Student: How can a nanobody grip a surface where acidic and basic side chains crowd around exposed hydrophobic ones? That is the problem posed by a DUF503 domain-containing protein from Youngiibacter.

The target sequence is: MIHTAIGRFTLRADHVNSLKEKRSIVSGLKSRVSSRFNASTCEADLMDSHKDIVIGVAVVSGSKETAMREMGRIADFIDLNGVAELISEEIEIHSF

The starting nanobody is: EVQLVESGGGLVQAGGSLRLSCVASGIDISDNRMAWYRQPPGNERDWVATIRLTILNYADSVKGRFTVSRDNAKNTLYLQMNSLEPEDTATYYCWDVIADIWGQGTLVTVSS

Tutor: The site spans a helix carrying target M68, R69, D76 and D79, and a strand running through L86 and E89. Every structure and outcome here is computed, and none comes from an experiment. Numbering is sequential along each chain, without an antibody scheme. Swaps are always in the binder, and each mutant is compared with the working design, the best so far.

Student: In CDR1, R33 forms salt bridges with target D76 and E89 and hydrogen-bonds to the G72 backbone. If R33K were the only difference, would binding stay the same?

Tutor: No, predicted binding falls sharply, with no reliable pose. Lysine keeps the charge but probably cannot bridge several partners as arginine's broad guanidinium does.

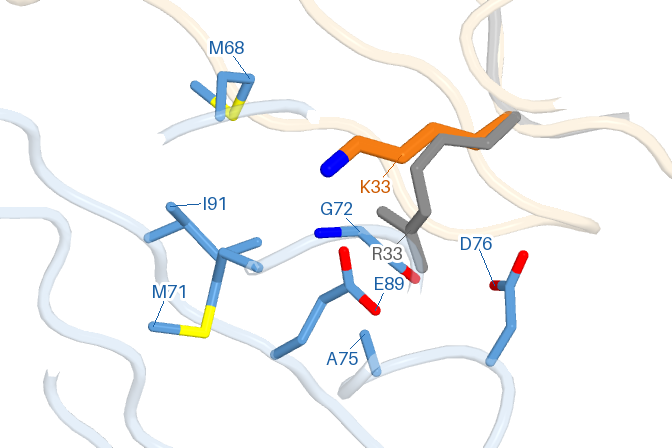
R33K overlaid on the earlier pose near G72, D76 and E89, with the old side chain gray, the new one orange and target residues blue. Dashes in these pictures mark polar contacts in a single prediction; some don't hold up in repeat predictions, and the text doesn't count them.

Student: I55, in CDR2, rests against target L86 and E89. Does I55L strengthen the hold?

Tutor: No, predicted binding hardly moves. The similarly sized leucine touches the same residues, and binder N57 adds contact with target E90. Isoleucine stays.

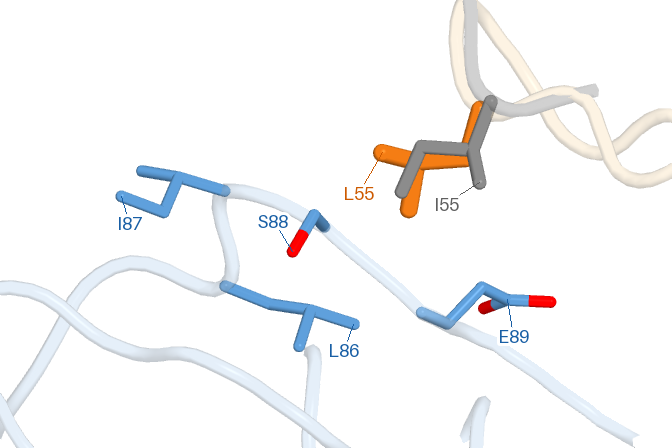
I55L beside target L86 and E89.

Student: Consider I55H with V97W in CDR3, where valine touches target R69 and hydrogen-bonds to it through its backbone. Do they raise, lower or preserve binding?

Tutor: They lower predicted binding greatly, leaving the pose uncertain. Tryptophan may crowd the helix, or histidine may suit the strand poorly.

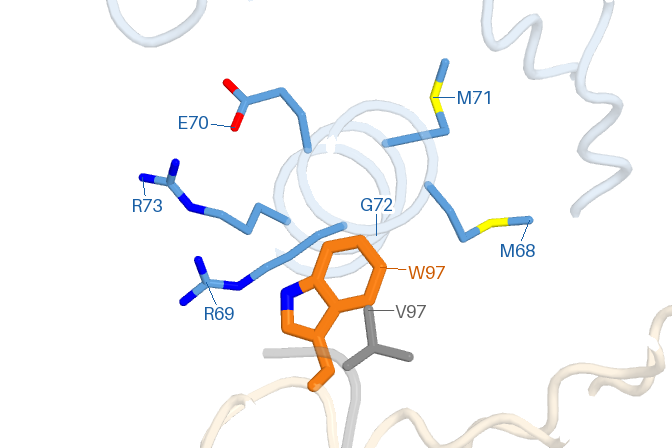
V97W overlaid on the earlier pose near target R69 and G72.

Student: Do I55F and A99N reduce affinity? I55 lies on the strand, while A99 only grazes target R69.

Tutor: No, predicted affinity rises greatly, and this becomes the working design. F55 covers target L86 through E89, and binder N57 gains a hydrogen bond to the target I91 backbone. N99 remains peripheral. The ring's wider coverage is a plausible cause, though neither swap is isolated.

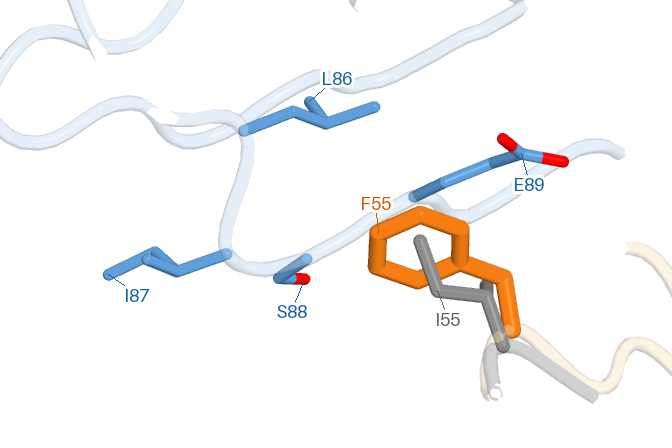
I55F along target L86, I87, S88 and E89.

Student: D100, in CDR3, forms a salt bridge with target R69. Is D100Q favourable or unfavourable?

Tutor: Strongly unfavourable in the prediction, with no dependable pose. Losing a negative charge beside target R69 and R73 may be the cost.

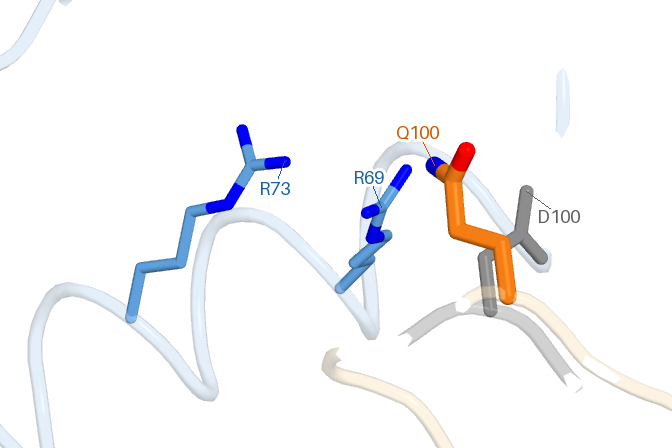
D100Q overlaid on the earlier pose near target R69 and R73.

Student: Do R33G and D100E together reduce affinity? Both original residues make salt bridges, to target D76 and E89 and to R69, respectively.

Tutor: Yes, computed affinity drops steeply and the pose is unresolved. Glutamate keeps its charge, so losing the arginine is the likelier cause, though unproven.

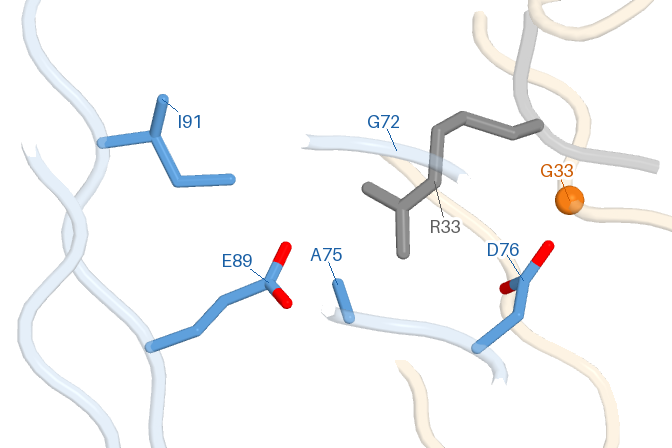
R33G near target G72, D76 and E89.

Student: I98, in CDR3, lies against target G72 and R73, its backbone bonded to R69. Would I98M leave binding the same?

Tutor: Yes, roughly, by prediction. Methionine keeps those contacts, suggesting some tolerance here. New contacts elsewhere, including binder K63 with target E92, bring no clear gain, so I98 stays.

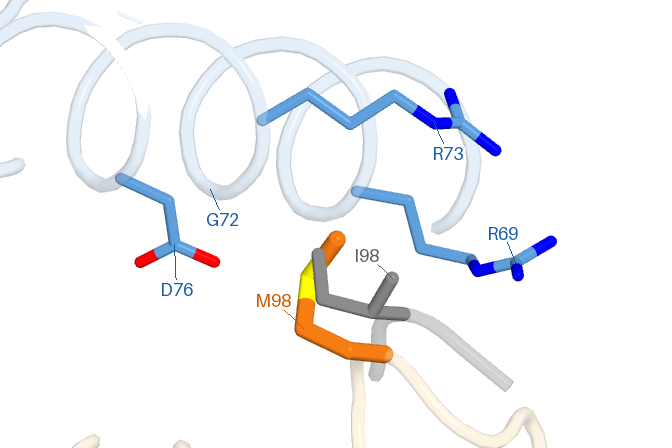
I98M beside target R69, G72 and R73.

Student: Does R33S, at the arginine bridging target D76 and E89, strengthen the hold?

Tutor: No, predicted binding is much weaker. The pose shifts, serine hydrogen-bonds to target D79, and binder N57 loses its bonds to the strand backbone. Serine seems too short to tie helix and strand together.

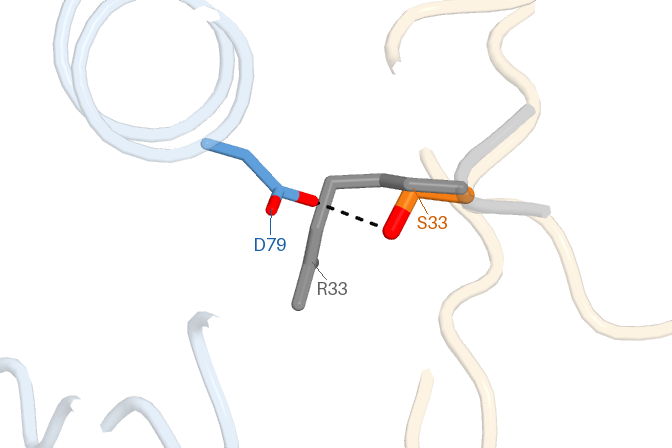
R33S near target D79, with the old binder overlaid on the new pose.

Student: Consider F55E, replacing the ring that covers target L86 through E89. Which way does binding go?

Tutor: Far down, in the model. Glutamate touches only target S88 and E89, and binder N57 loses its bond to the E89 backbone. Lost hydrophobic cover and repulsion from E89 probably both contribute.

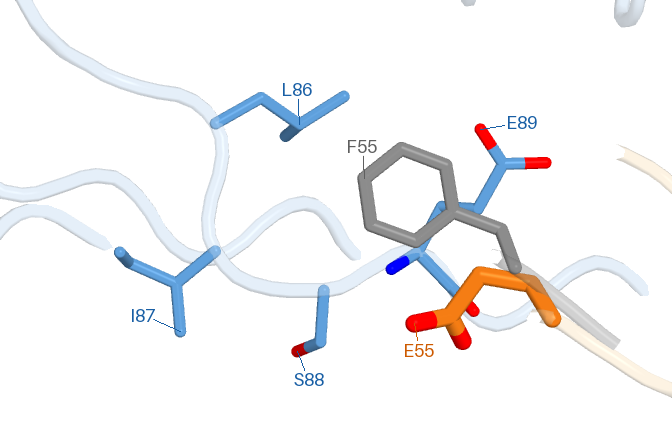
F55E along target L86 through E89.

Student: In CDR2, R52 pairs with target D76 and D79, and N57 bonds to the E89 and I91 backbones. Do R52N and N57W, with R33S, reduce affinity?

Tutor: Yes, predicted affinity falls heavily, and no pose is convincing. Both arginines facing the acidic patch are gone, but R33S is damaging alone, so the others cannot be judged.

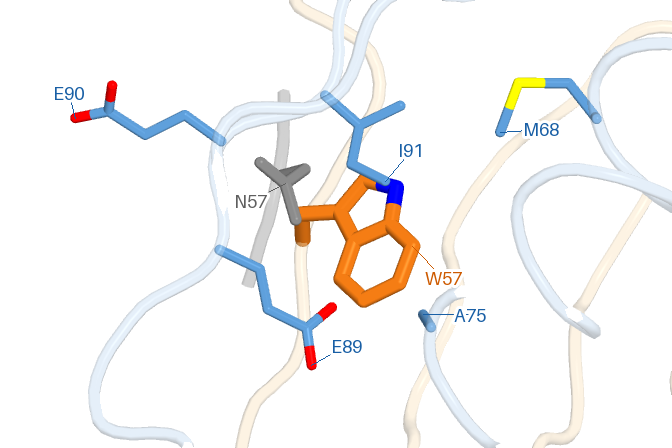
N57W near target E89, E90 and I91.

Student: W95, in CDR3, presses against target E65, M68 and R69. Is W95L favourable or unfavourable?

Tutor: Favourable in the prediction, and it joins the working design. Yet leucine makes no consistent target contact, and binder V97 and I98 lose their backbone bonds to target R69. The contacts don't explain the gain.

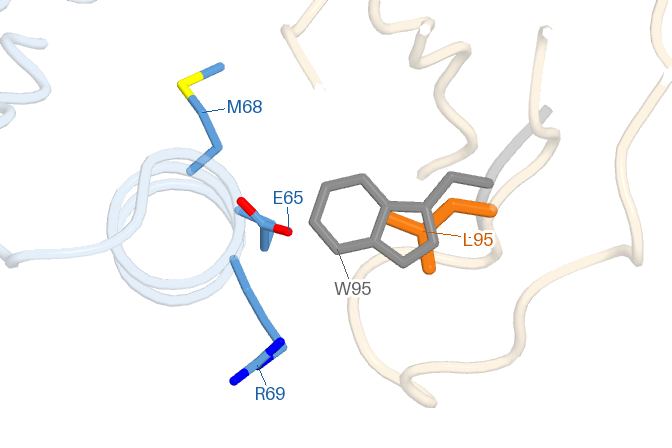
W95L near target E65, M68 and R69.

Student: L53, in CDR2, only brushes target D79, while F55 and N57 hold the strand. Do L53F, F55V and N57K reduce affinity?

Tutor: Yes, computed affinity is far lower, without a trustworthy pose. Changing both strand contacts may be responsible, but the swaps cannot be separated.

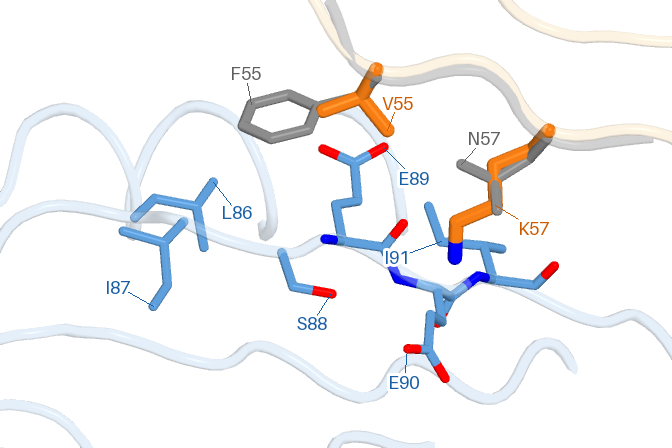
N57K and F55V overlaid on the earlier pose along target L86 through I91.

Student: V97 now simply leans on target R69. If V97L were the only difference, would binding hold steady?

Tutor: No, it is predicted to fall a long way. Leucine still touches R69, so the contacts offer no explanation.

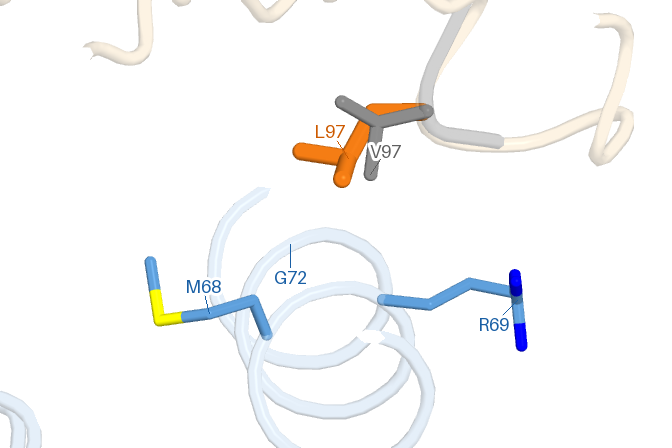
V97L near target M68, R69 and G72.

Student: Do R33K, R52N and F55Y strengthen the hold? They alter both arginines at target D76 and the ring on the strand.

Tutor: No, modelled binding is far weaker and the pose is doubtful. R33K alone could account for that, so we learn little about tyrosine.

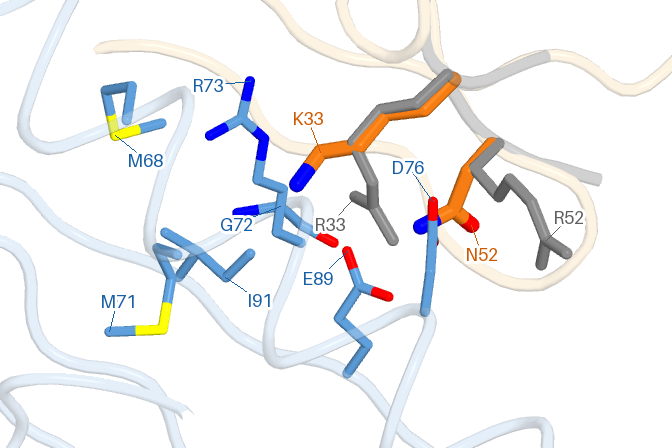
R33K and R52N overlaid on the earlier pose near target D76 and E89.

Student: Consider T50Q, I98P and D100E. T50, in CDR2, grazes target M68, I98 touches G72 and R73, and D100 pairs with R69. What happens to binding?

Tutor: It is predicted to stay about level, and the working design stands. Q50 skims target M68, E89 and I91, P98 has no lasting contact, and E100 only grazes R69. That salt bridge therefore looks dispensable here, although the retained negative charge may still help.

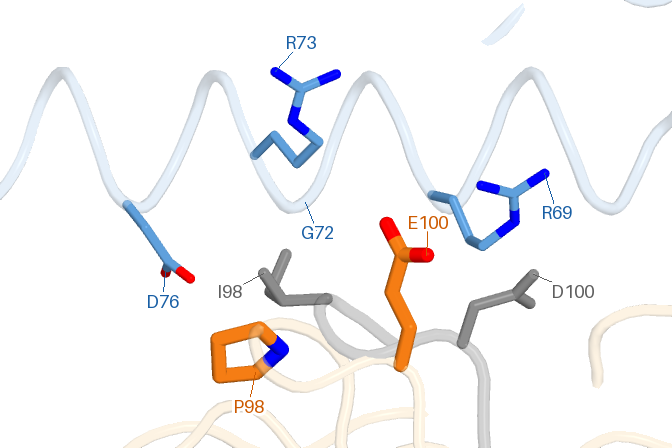
I98P and D100E near target R69, G72 and R73.

Student: L53 makes only glancing contact with target D79. Does L53V reduce affinity?

Tutor: Yes, predicted affinity drops sharply, with no settled pose. So slight a contact cannot explain it, but valine's branching near the backbone might disturb the loop.

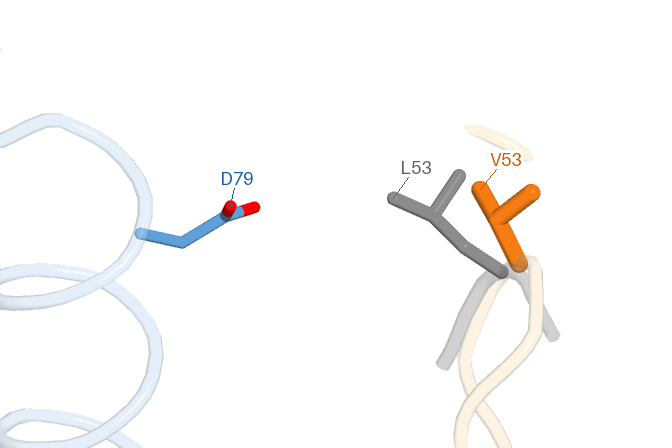
L53V overlaid on the earlier pose near target D79.

Student: Are R33Y, F55W and V97I favourable together? The original residues meet the target's acidic patch, its strand and R69, respectively.

Tutor: They are predicted to be very unfavourable, with no credible pose. Tyrosine cannot replace the arginine's salt bridges, a likely cause, though all three swaps add bulk.

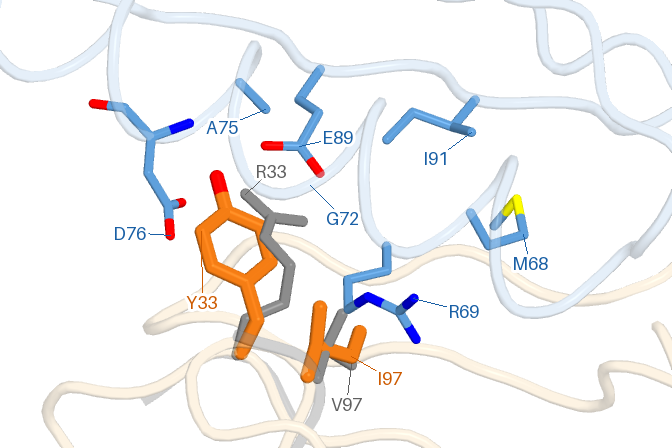
R33Y and V97I overlaid on the earlier pose near target R69, D76 and E89.

Student: Do L53D, V97L and I98F reduce affinity? L53 brushes target D79, V97 touches R69, and I98 lies on G72 and R73.

Tutor: No, they raise predicted affinity and are carried forward. L97 now spans target R69, G72 and R73, while F98 makes no stable contact. Binder D100 gains a salt bridge to target R73. These gains may outweigh placing D53 near the like-charged target D79. Since V97L alone does poorly, its effect seems to depend on the accompanying swaps.

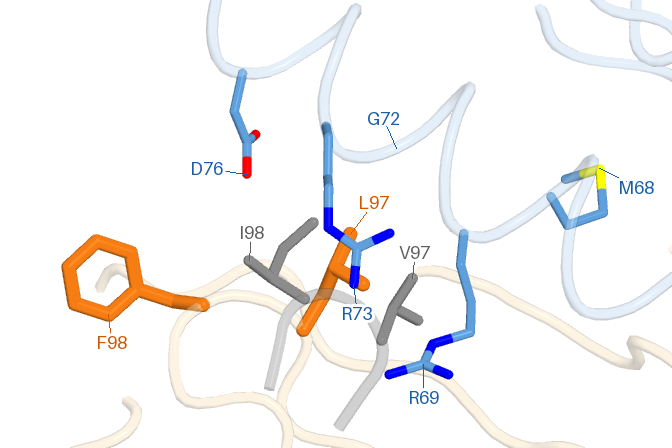
V97L and I98F near target R69, G72 and R73.

Student: Which design comes out best overall?

Tutor: That one, carrying L53D, I55F, W95L, V97L, I98F and A99N. Its interface is confidently modelled, and its predicted binding is far better than the start's.

Its sequence is: EVQLVESGGGLVQAGGSLRLSCVASGIDISDNRMAWYRQPPGNERDWVATIRDTFLNYADSVKGRFTVSRDNAKNTLYLQMNSLEPEDTATYYCLDLFNDIWGQGTLVTVSS

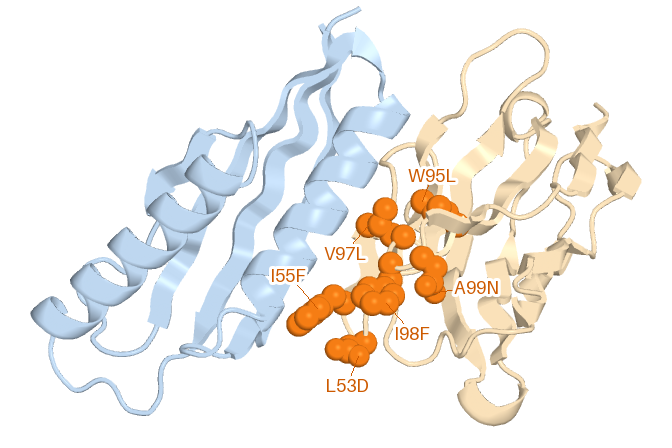
The final complex, with the target pale blue, the binder pale orange and side chains differing from the start as orange spheres.

Student: So what does this target want from a binder?

Tutor: The predictions favor arginine at binder position 33, bridging target D76 and E89. Every mutant replacing it fares far worse, even with lysine. R52 complements the same acidic patch, though it is never changed alone. On the target strand, they favor phenylalanine at binder position 55, with N57 hydrogen-bonding alongside. Facing target R69 and R73, they favor an acidic residue at binder position 100, and leucine over tryptophan at 95. Position 98 appears tolerant. Avoid glutamate at 55, glutamine at 100 and valine at 53, and treat leucine at 97 as promising only together with D53 and F98.